# Side-chain swaps in a minibinder against a DUF6883 domain-containing protein

The starting design was a helical, 65-residue minibinder, modelled with its first and third helices against a DUF6883 domain-containing protein from Cyanophyceae.

Target: MCGESRKHGSEWESGVVKPPSTPNNGNQAEISLQKLVGYCLNQEHSSGKHKARVFASVLGITTNNAEVLRELIQKAAIEGEVIQQDITDFGQQFKVDWTVPNTAGIELRTIWEITLTNSNPRLISAFLKL

Starting design: GNDDDDEDRDVKEFKKLFEENIDEFPEETQKKLKEKFKKATDEDGISAIYALFVILLLKLKKKKG

Predicted starting complex, target first:
């Protein structure tokens, strides 16, 4: 009795490390500039001011150049590593880590949502980490 | 709006980052940060510690270079 005919494991047998997962539909990411200006970069926000101070001091990003952060988040959505996923009643949320180029290993963490009615990732949050 | 949910989610993330990285610091710094963390009870306080901890960690890694 031989059951080997169903085995598919060329990736397994080659020993090649599988590349990290990247977000589905990342090139269609929905990134609200209003969320960036009103929260993540808003130095007057009650709690978000602390994230804003980190973006300003570490990357020089403020509301005055918010498009710079939007571009970084867009890159994270395309080529960042999905590190966690959670299933919700309405879809899923997932976290992406992406190393910011030309830094000493600073990572941008972004949190995304995909719903049953919108398969494009929608940005929930962004902050820097090491 | 979802602003309250975003802040609550960020607070949970900042706590995890603190726990994952606290051992990177010298023992004296660990003690001070843990004391600050115990006193922080709201989104403003936790987010302030996040900002401090990220800046301190970045400075620590630069000293190695």

On the binder's first helix, Asp6, Asp10 and Glu13 formed salt bridges with basic target residues, while Phe14 and Leu17 rested on target Phe127. The third helix ran from target His50 to a nonpolar patch formed by target Val58, Ile106 and Leu130.

All structures and outcomes here came from computation, and no affinity was measured. Each design was made by swapping binder residues in the best design so far, called the reference.

1. Asp44Glu and Ala51Gly altered the third helix. Asp44 had formed a salt bridge with target Lys49 and hydrogen-bonded to target His50, which Ala51 also touched. The modelled interaction got stronger, and this design became the reference. Glu44 gave up the salt bridge but lay against target Ser46, Ser47 and His50, still hydrogen-bonding to the histidine, while Gly51 made little contact. Glutamate's longer reach may suit this polar patch, although neither swap was tested alone.

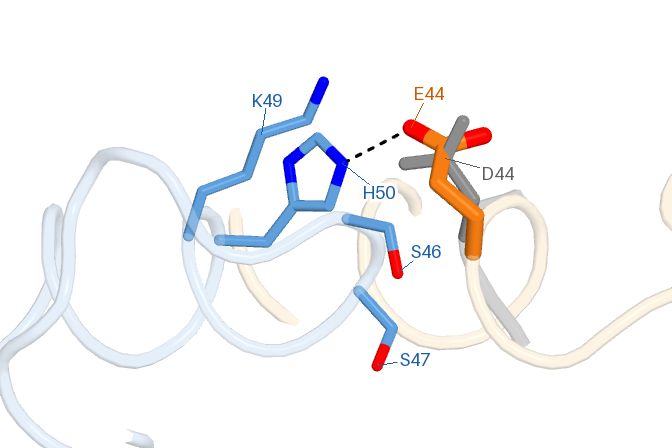
Asp44Glu beside target Ser46, Ser47, Lys49 and His50, with the old side chain gray, the new one orange and target residues blue. In every panel, a dashed line is a polar contact in that particular model; the text goes by what most predictions agree on, which may be fewer bonds.

2. Asp6Asn, Arg9Gln, Glu13Asp and Glu43Ala came together. Asp6 had paired with target Lys35, Arg9 had hydrogen-bonded to target Gln93, Glu13 had bridged target Lys95 and Arg109, and Glu43 had grazed target Ser47. The predicted interaction became much weaker. No reliable pose emerged. Removing or shortening acids that faced basic residues may have contributed.

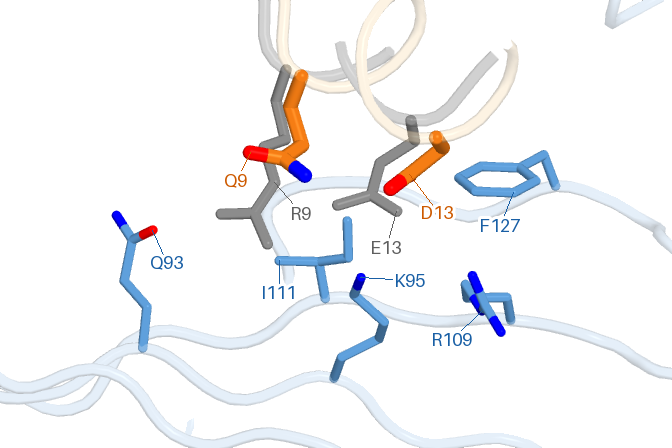
Glu13Asp and Arg9Gln, laid onto the reference pose, near target Gln93, Lys95 and Arg109.

3. Asp6Glu, Phe14Ala, Glu44Gln and Leu57Asn replaced residues that had contacted target Lys35, Phe127, His50 and Leu130, respectively. The result was a far weaker modelled interaction, and the binder could not be placed with confidence. Loss of nonpolar surface at binder positions 14 and 57 was one plausible cause.

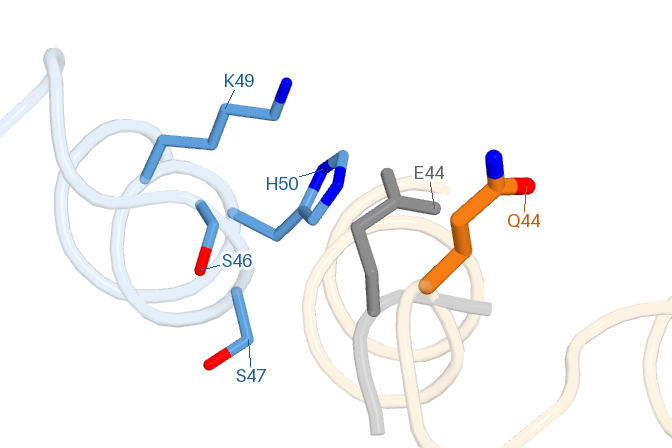
Glu44Gln, overlaid on the reference pose, with target Ser46, Ser47, Lys49 and His50.

4. Leu17Phe was paired with Ser47Ala. Leu17 had rested on target Phe127 and Lys129, and binder Ser47 on target Ser47 and His50. The modelled interaction weakened sharply. Of those target partners, Phe17 kept only Lys129 and Ala47 only His50. Binder Glu7 lost its hydrogen bond to target Ser47, although binder Asp6 gained a salt bridge with target Arg122. These mixed changes did not readily explain so large a drop.

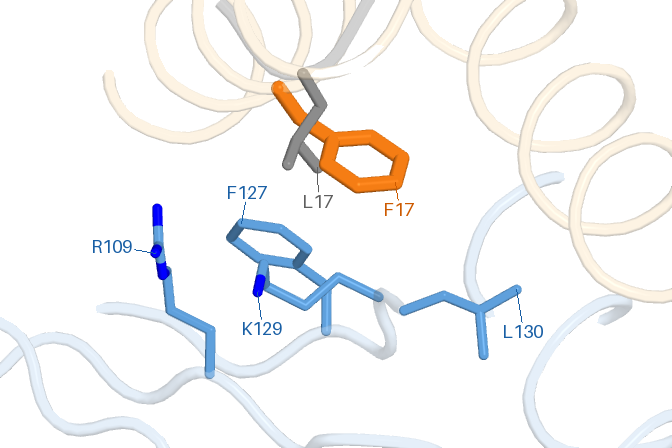
Leu17Phe among target Arg109, Phe127, Lys129 and Leu130.

5. This design combined Gly1Phe, Ala48Gln, Tyr50Val and Lys61Ile. Gly1 had no regular partner, Ala48 had touched target His50, and Lys61 target Leu130. Tyr50 had nestled among target Lys51, Val54 and Phe127, hydrogen-bonding to the backbone of target Leu128. The computed interaction was much weaker, with no dependable pose. Valine lacks both the reach and the hydroxyl of tyrosine, which may have been part of the cost.

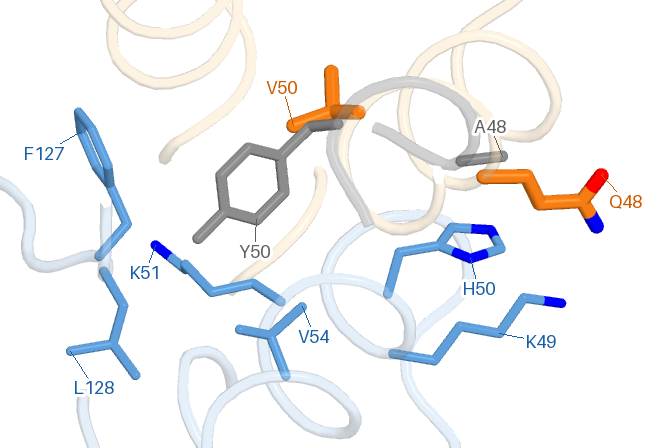
Tyr50Val and Ala48Gln, laid onto the reference pose, near target His50, Lys51, Val54, Phe127 and Leu128.

6. The swaps were Asn2Glu, Glu7Tyr, Arg9Leu and Tyr50Ile. Asn2 had made no lasting contact, whereas Glu7, Arg9 and Tyr50 had hydrogen-bonded to target Ser47, Gln93 and Leu128, respectively. A large weakening of the modelled interaction followed, and the binder's placement was uncertain. Losing the tyrosine at position 50 was again a possible cause, as was added bulk at position 7.

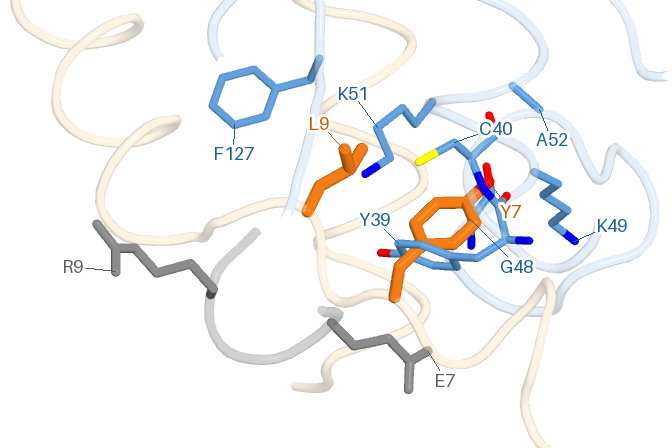
Glu7Tyr and Arg9Leu, overlaid on the reference pose, with target Tyr39, Lys49, Lys51 and Phe127.

7. Asp4Ile changed a residue with no stable contact, and Phe14Val one that had leaned on target Phe127. The predicted interaction got far weaker. Ile4 stayed free, and Val14 touched target Lys51 and Phe127. Nearby, binder Glu7 switched its hydrogen bond from target Ser47 to His45, and binder Arg9 left target Ile111 and paired with target Glu113. A smaller, β-branched residue at position 14 may have seated the helix less well.

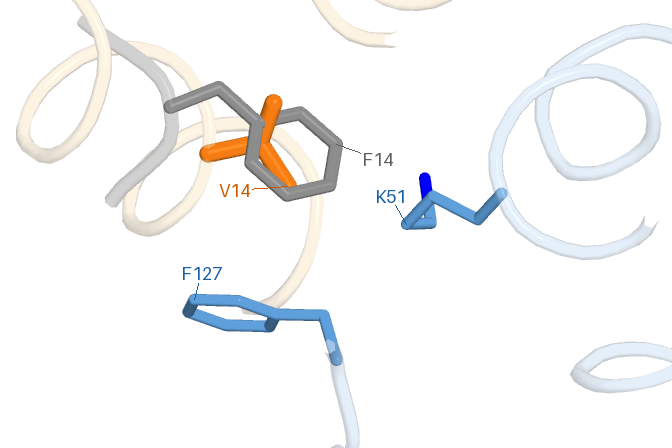
Phe14Val beside target Lys51 and Phe127.

8. Asp6Ala and Glu43Val removed two acids. Asp6 had touched target Tyr39 and formed a salt bridge with target Lys35, while Glu43 had only brushed target Ser47. The modelled interaction strengthened, and both swaps entered the reference. Ala6 sat against target Tyr39 and Ile124, Val43 stayed peripheral, and binder Phe14 regained contact with target Lys51. A small, helix-favoring residue beside nonpolar groups may have offset the lost salt bridge, though either swap could have contributed.

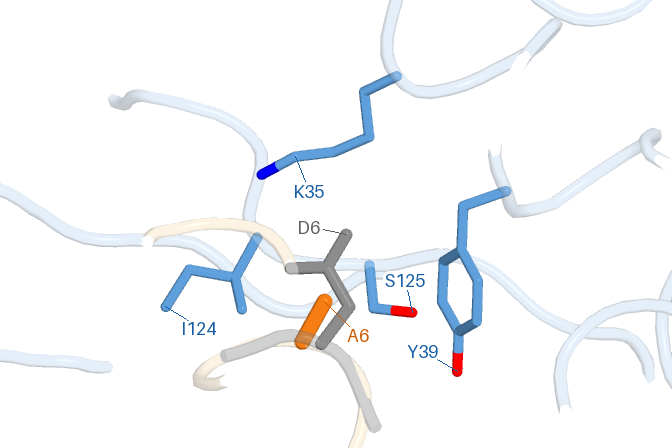
Asp6Ala among target Lys35, Tyr39, Ile124 and Ser125.

9. Arg9Glu and Lys61Val removed two positive charges. Arg9 had hydrogen-bonded to target Gln93 and lain on target Ile111, and Lys61 had just reached target Leu130. The interaction was predicted to be much weaker. Without a trustworthy pose, the loss could not be traced to either swap.

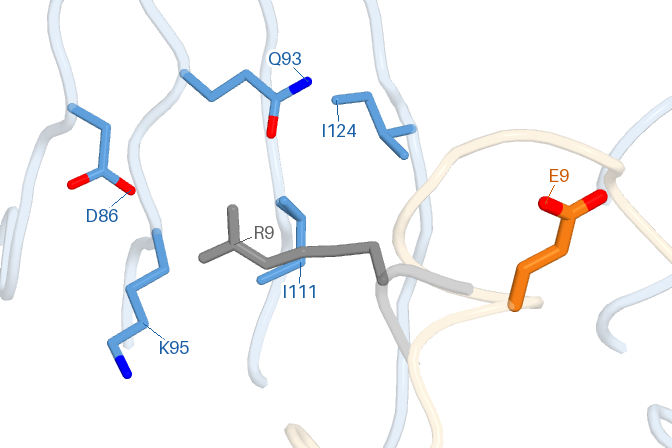
Arg9Glu, laid onto the reference pose, near target Gln93, Lys95, Ile111 and Ile124.

10. Asn2Asp and Asp3Ile changed residues without steady partners. They came with Val54Met, whose valine had skimmed target Val54 and Leu128, and Leu58Ile, whose leucine had met target Val58, Ile106 and Leu130. The design gave a stronger modelled interaction and became the reference. Asp2 formed salt bridges with target Lys35 and Arg122, and Ile3 lay on target Tyr39. Met54 packed against target Val54, Leu128 and Lys129, while Ile58 kept the leucine's partners. New charge pairing and fuller packing probably helped, in unknown shares.

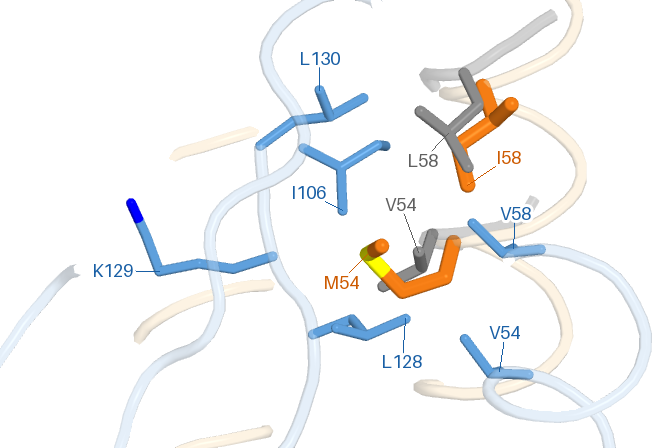
Leu58Ile and Val54Met against target Val54, Val58, Ile106, Leu128, Lys129 and Leu130.

11. Arg9Glu was next combined with Ser47Ala. Arg9 had contacted target Gln93, Ile111 and Ile124, close to the like charge of target Lys95, and binder Ser47 had touched target Ser47 and His50. The modelled interaction was about unchanged, so the reference stood. Glu9 lost the hydrogen bond but still met both isoleucines, and Ala47 kept the serine's contacts. Relief of repulsion may have balanced the lost bond. The drops in designs 4 and 9 thus seemed to depend on the accompanying swaps or the earlier references.

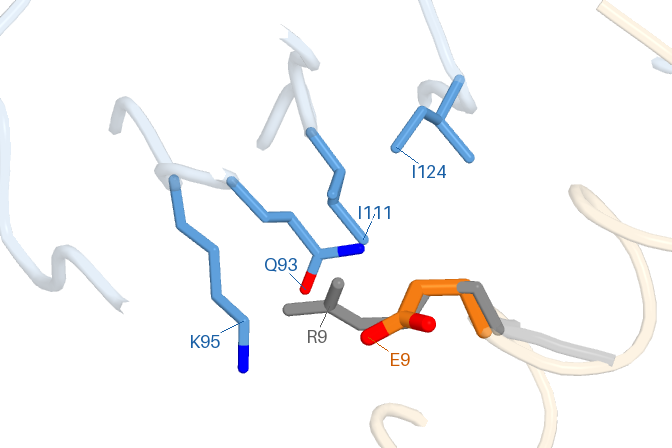
Arg9Glu beside target Gln93, Lys95, Ile111 and Ile124.

12. Asp5His and Ile55Leu replaced residues in marginal contact with target Ile124 and Ser57, respectively. The predicted interaction held level, and neither swap was kept. His5 hydrogen-bonded to target Gln93 and rested on target Ile124, while Leu55 remained marginal. Binder Asp10 and Glu13 lost packing against target Lys51 and Lys95, so gains and losses may have cancelled.

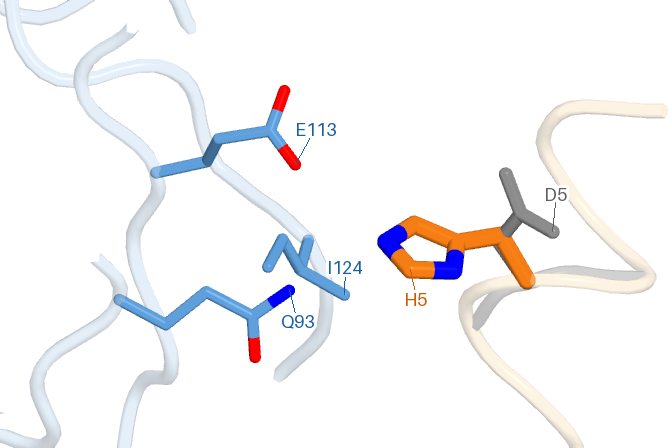
Asp5His near target Gln93, Glu113 and Ile124.

13. Leu17Phe was tried with Ile55Leu. Leu17 had lain against target Phe127 and Lys129, and Ile55 had grazed target Ser57. No clear change in the modelled interaction resulted, and the reference was retained. Phe17 touched only target Lys129, and Leu55 brushed target Ser57 and Val58. Contact between binder position 17 and target Phe127 appeared dispensable here.

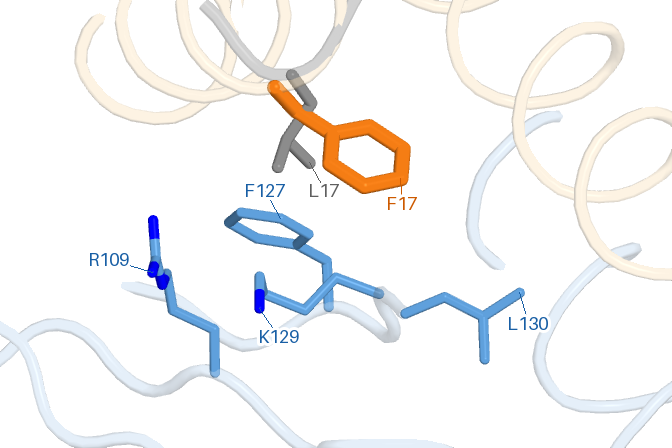
Leu17Phe with target Arg109, Phe127, Lys129 and Leu130.

14. Ala6Ser and Glu44Trp were made together. Ala6 had touched target Lys35 and Tyr39, and Glu44 had lain against target Ser47 while hydrogen-bonding to target His50. The modelled interaction became far weaker, and no convincing pose was found. Tryptophan may have been too bulky for that polar patch, although an effect of the serine could not be excluded.

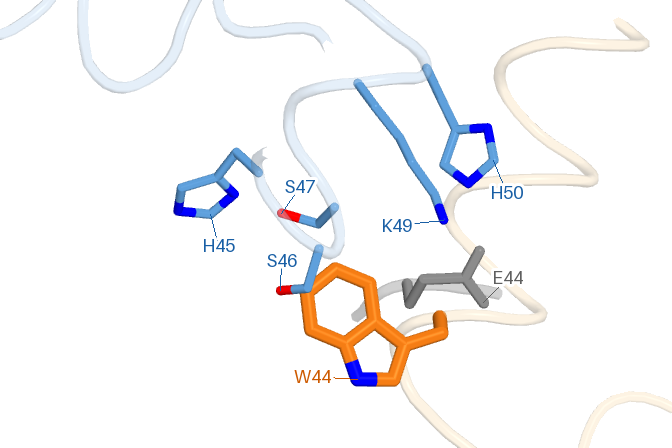
Glu44Trp, overlaid on the reference pose, near target His45, Ser46, Ser47, Lys49 and His50.

15. Lys16Arg changed a residue near target Lys95, and Asp23Ala one with no persistent target contact. The computed interaction stayed much the same, and the swaps were dropped. Arg16 still placed a positive charge near target Lys95, presumably leaving any repulsion intact, and Ala23 found no partner.

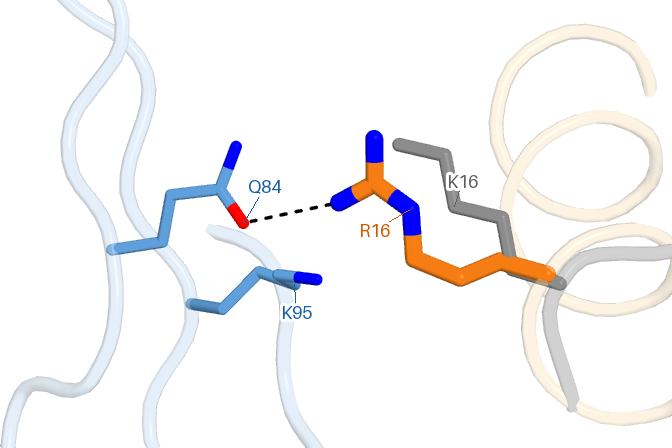
Lys16Arg near target Gln84 and Lys95.

16. Asp5Asn, Ala6Lys, Phe14Gln and Asn21Asp all fell on the first helix. Asp5 and Asn21 had scarcely reached target Ile124 and Leu130, respectively. Ala6 had met target Lys35 and Tyr39, and Phe14 target Lys51 and Phe127. The modelled interaction weakened greatly, leaving the pose unresolved. Plausible causes included a lysine facing target Lys35 and the loss of the aromatic ring at position 14.

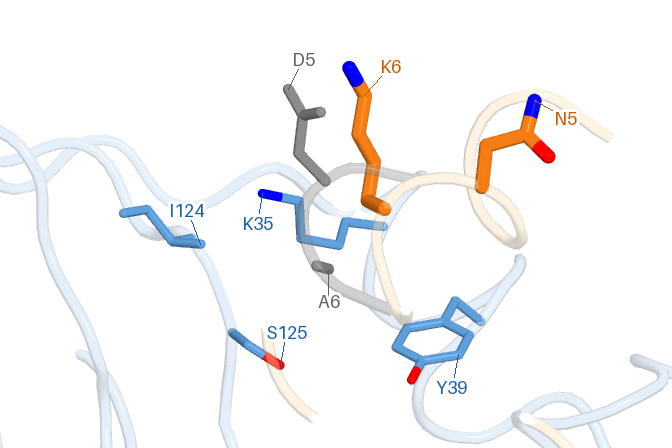
Ala6Lys and Asp5Asn, laid onto the reference pose, near target Lys35, Tyr39, Ile124 and Ser125.

17. Asp5His was paired with Thr29Lys. Asp5 had lightly touched target Ile124, while Thr29, on the second helix, had no steady partner. The predicted interaction was essentially unchanged, and the reference stayed. His5 lay on target Ile124, this time without a hydrogen bond, and Lys29 remained free. Extra contact at position 5 seemed to add little.

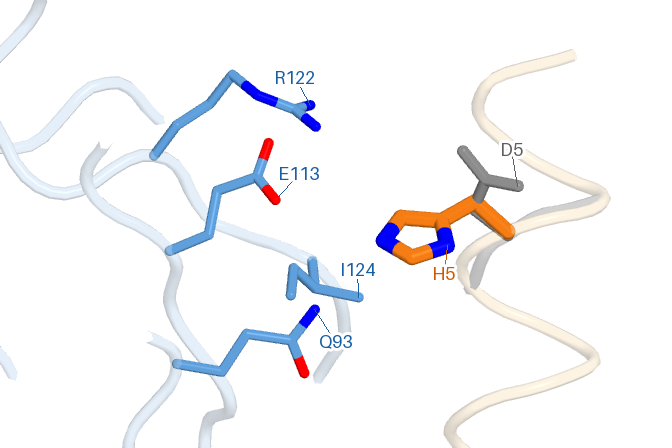
Asp5His among target Gln93, Glu113, Arg122 and Ile124.

18. Leu17Phe and Leu57Phe enlarged two leucines, the first of which had touched target Phe127 and Lys129 and the second target Leu130. The modelled interaction got weaker, and neither swap was kept. Both new rings, along with binder Asn21 and Phe53, contacted target Leu130, while binder Lys61 lost its contact there. Since Leu17Phe had been tolerated in design 13, Phe57 or the pair of rings may have crowded this site.

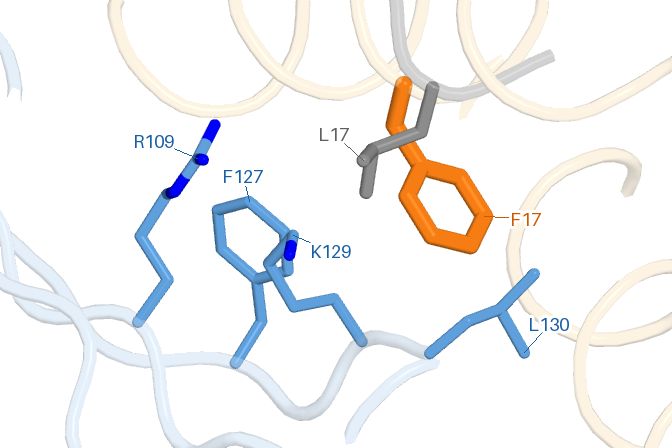
Leu17Phe beside target Arg109, Phe127, Lys129 and Leu130.

The best overall was design 10, which carried Asn2Asp, Asp3Ile, Asp6Ala, Glu43Val, Asp44Glu, Ala51Gly, Val54Met and Leu58Ile. Its interface was predicted with confidence, and its modelled interaction was far stronger than that of the starting design.

Final design: GDIDDAEDRDVKEFKKLFEENIDEFPEETQKKLKEKFKKATDVEGISAIYGLFMILLIKLKKKKG

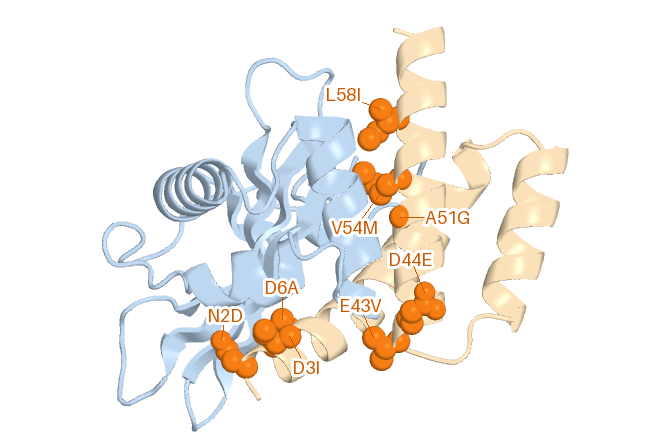
The whole final complex, with the target pale blue, the binder pale orange and side chains that differ from the start as orange spheres.

On the binder's first helix, the predictions favored acids facing the target's basic residues: Asp2 for target Lys35 and Arg122, Asp10 for target Lys51, and Glu13 for target Lys95 and Arg109. Asp10 was never varied, so its role rested on contacts alone. Nonpolar Ile3 and small Ala6 suited target Tyr39, and aromatic Phe14 suited target Phe127.

On the third helix, they favored Glu44 as a hydrogen-bonding partner for target His50, and Tyr50 for both its ring packing and its bond to the backbone of target Leu128. Nonpolar, nonaromatic Met54, Leu57 and Ile58 covered the patch formed by target Val54, Val58, Ile106, Leu128 and Leu130, with binder Lys61 alongside.

The predictions disfavored every design that replaced binder Phe14, Tyr50, Leu57 or Lys61, shortened Glu13, removed the acid at position 44, or put lysine at position 6. Because swaps always came in groups, these were changes to be wary of, with no single one shown to be responsible.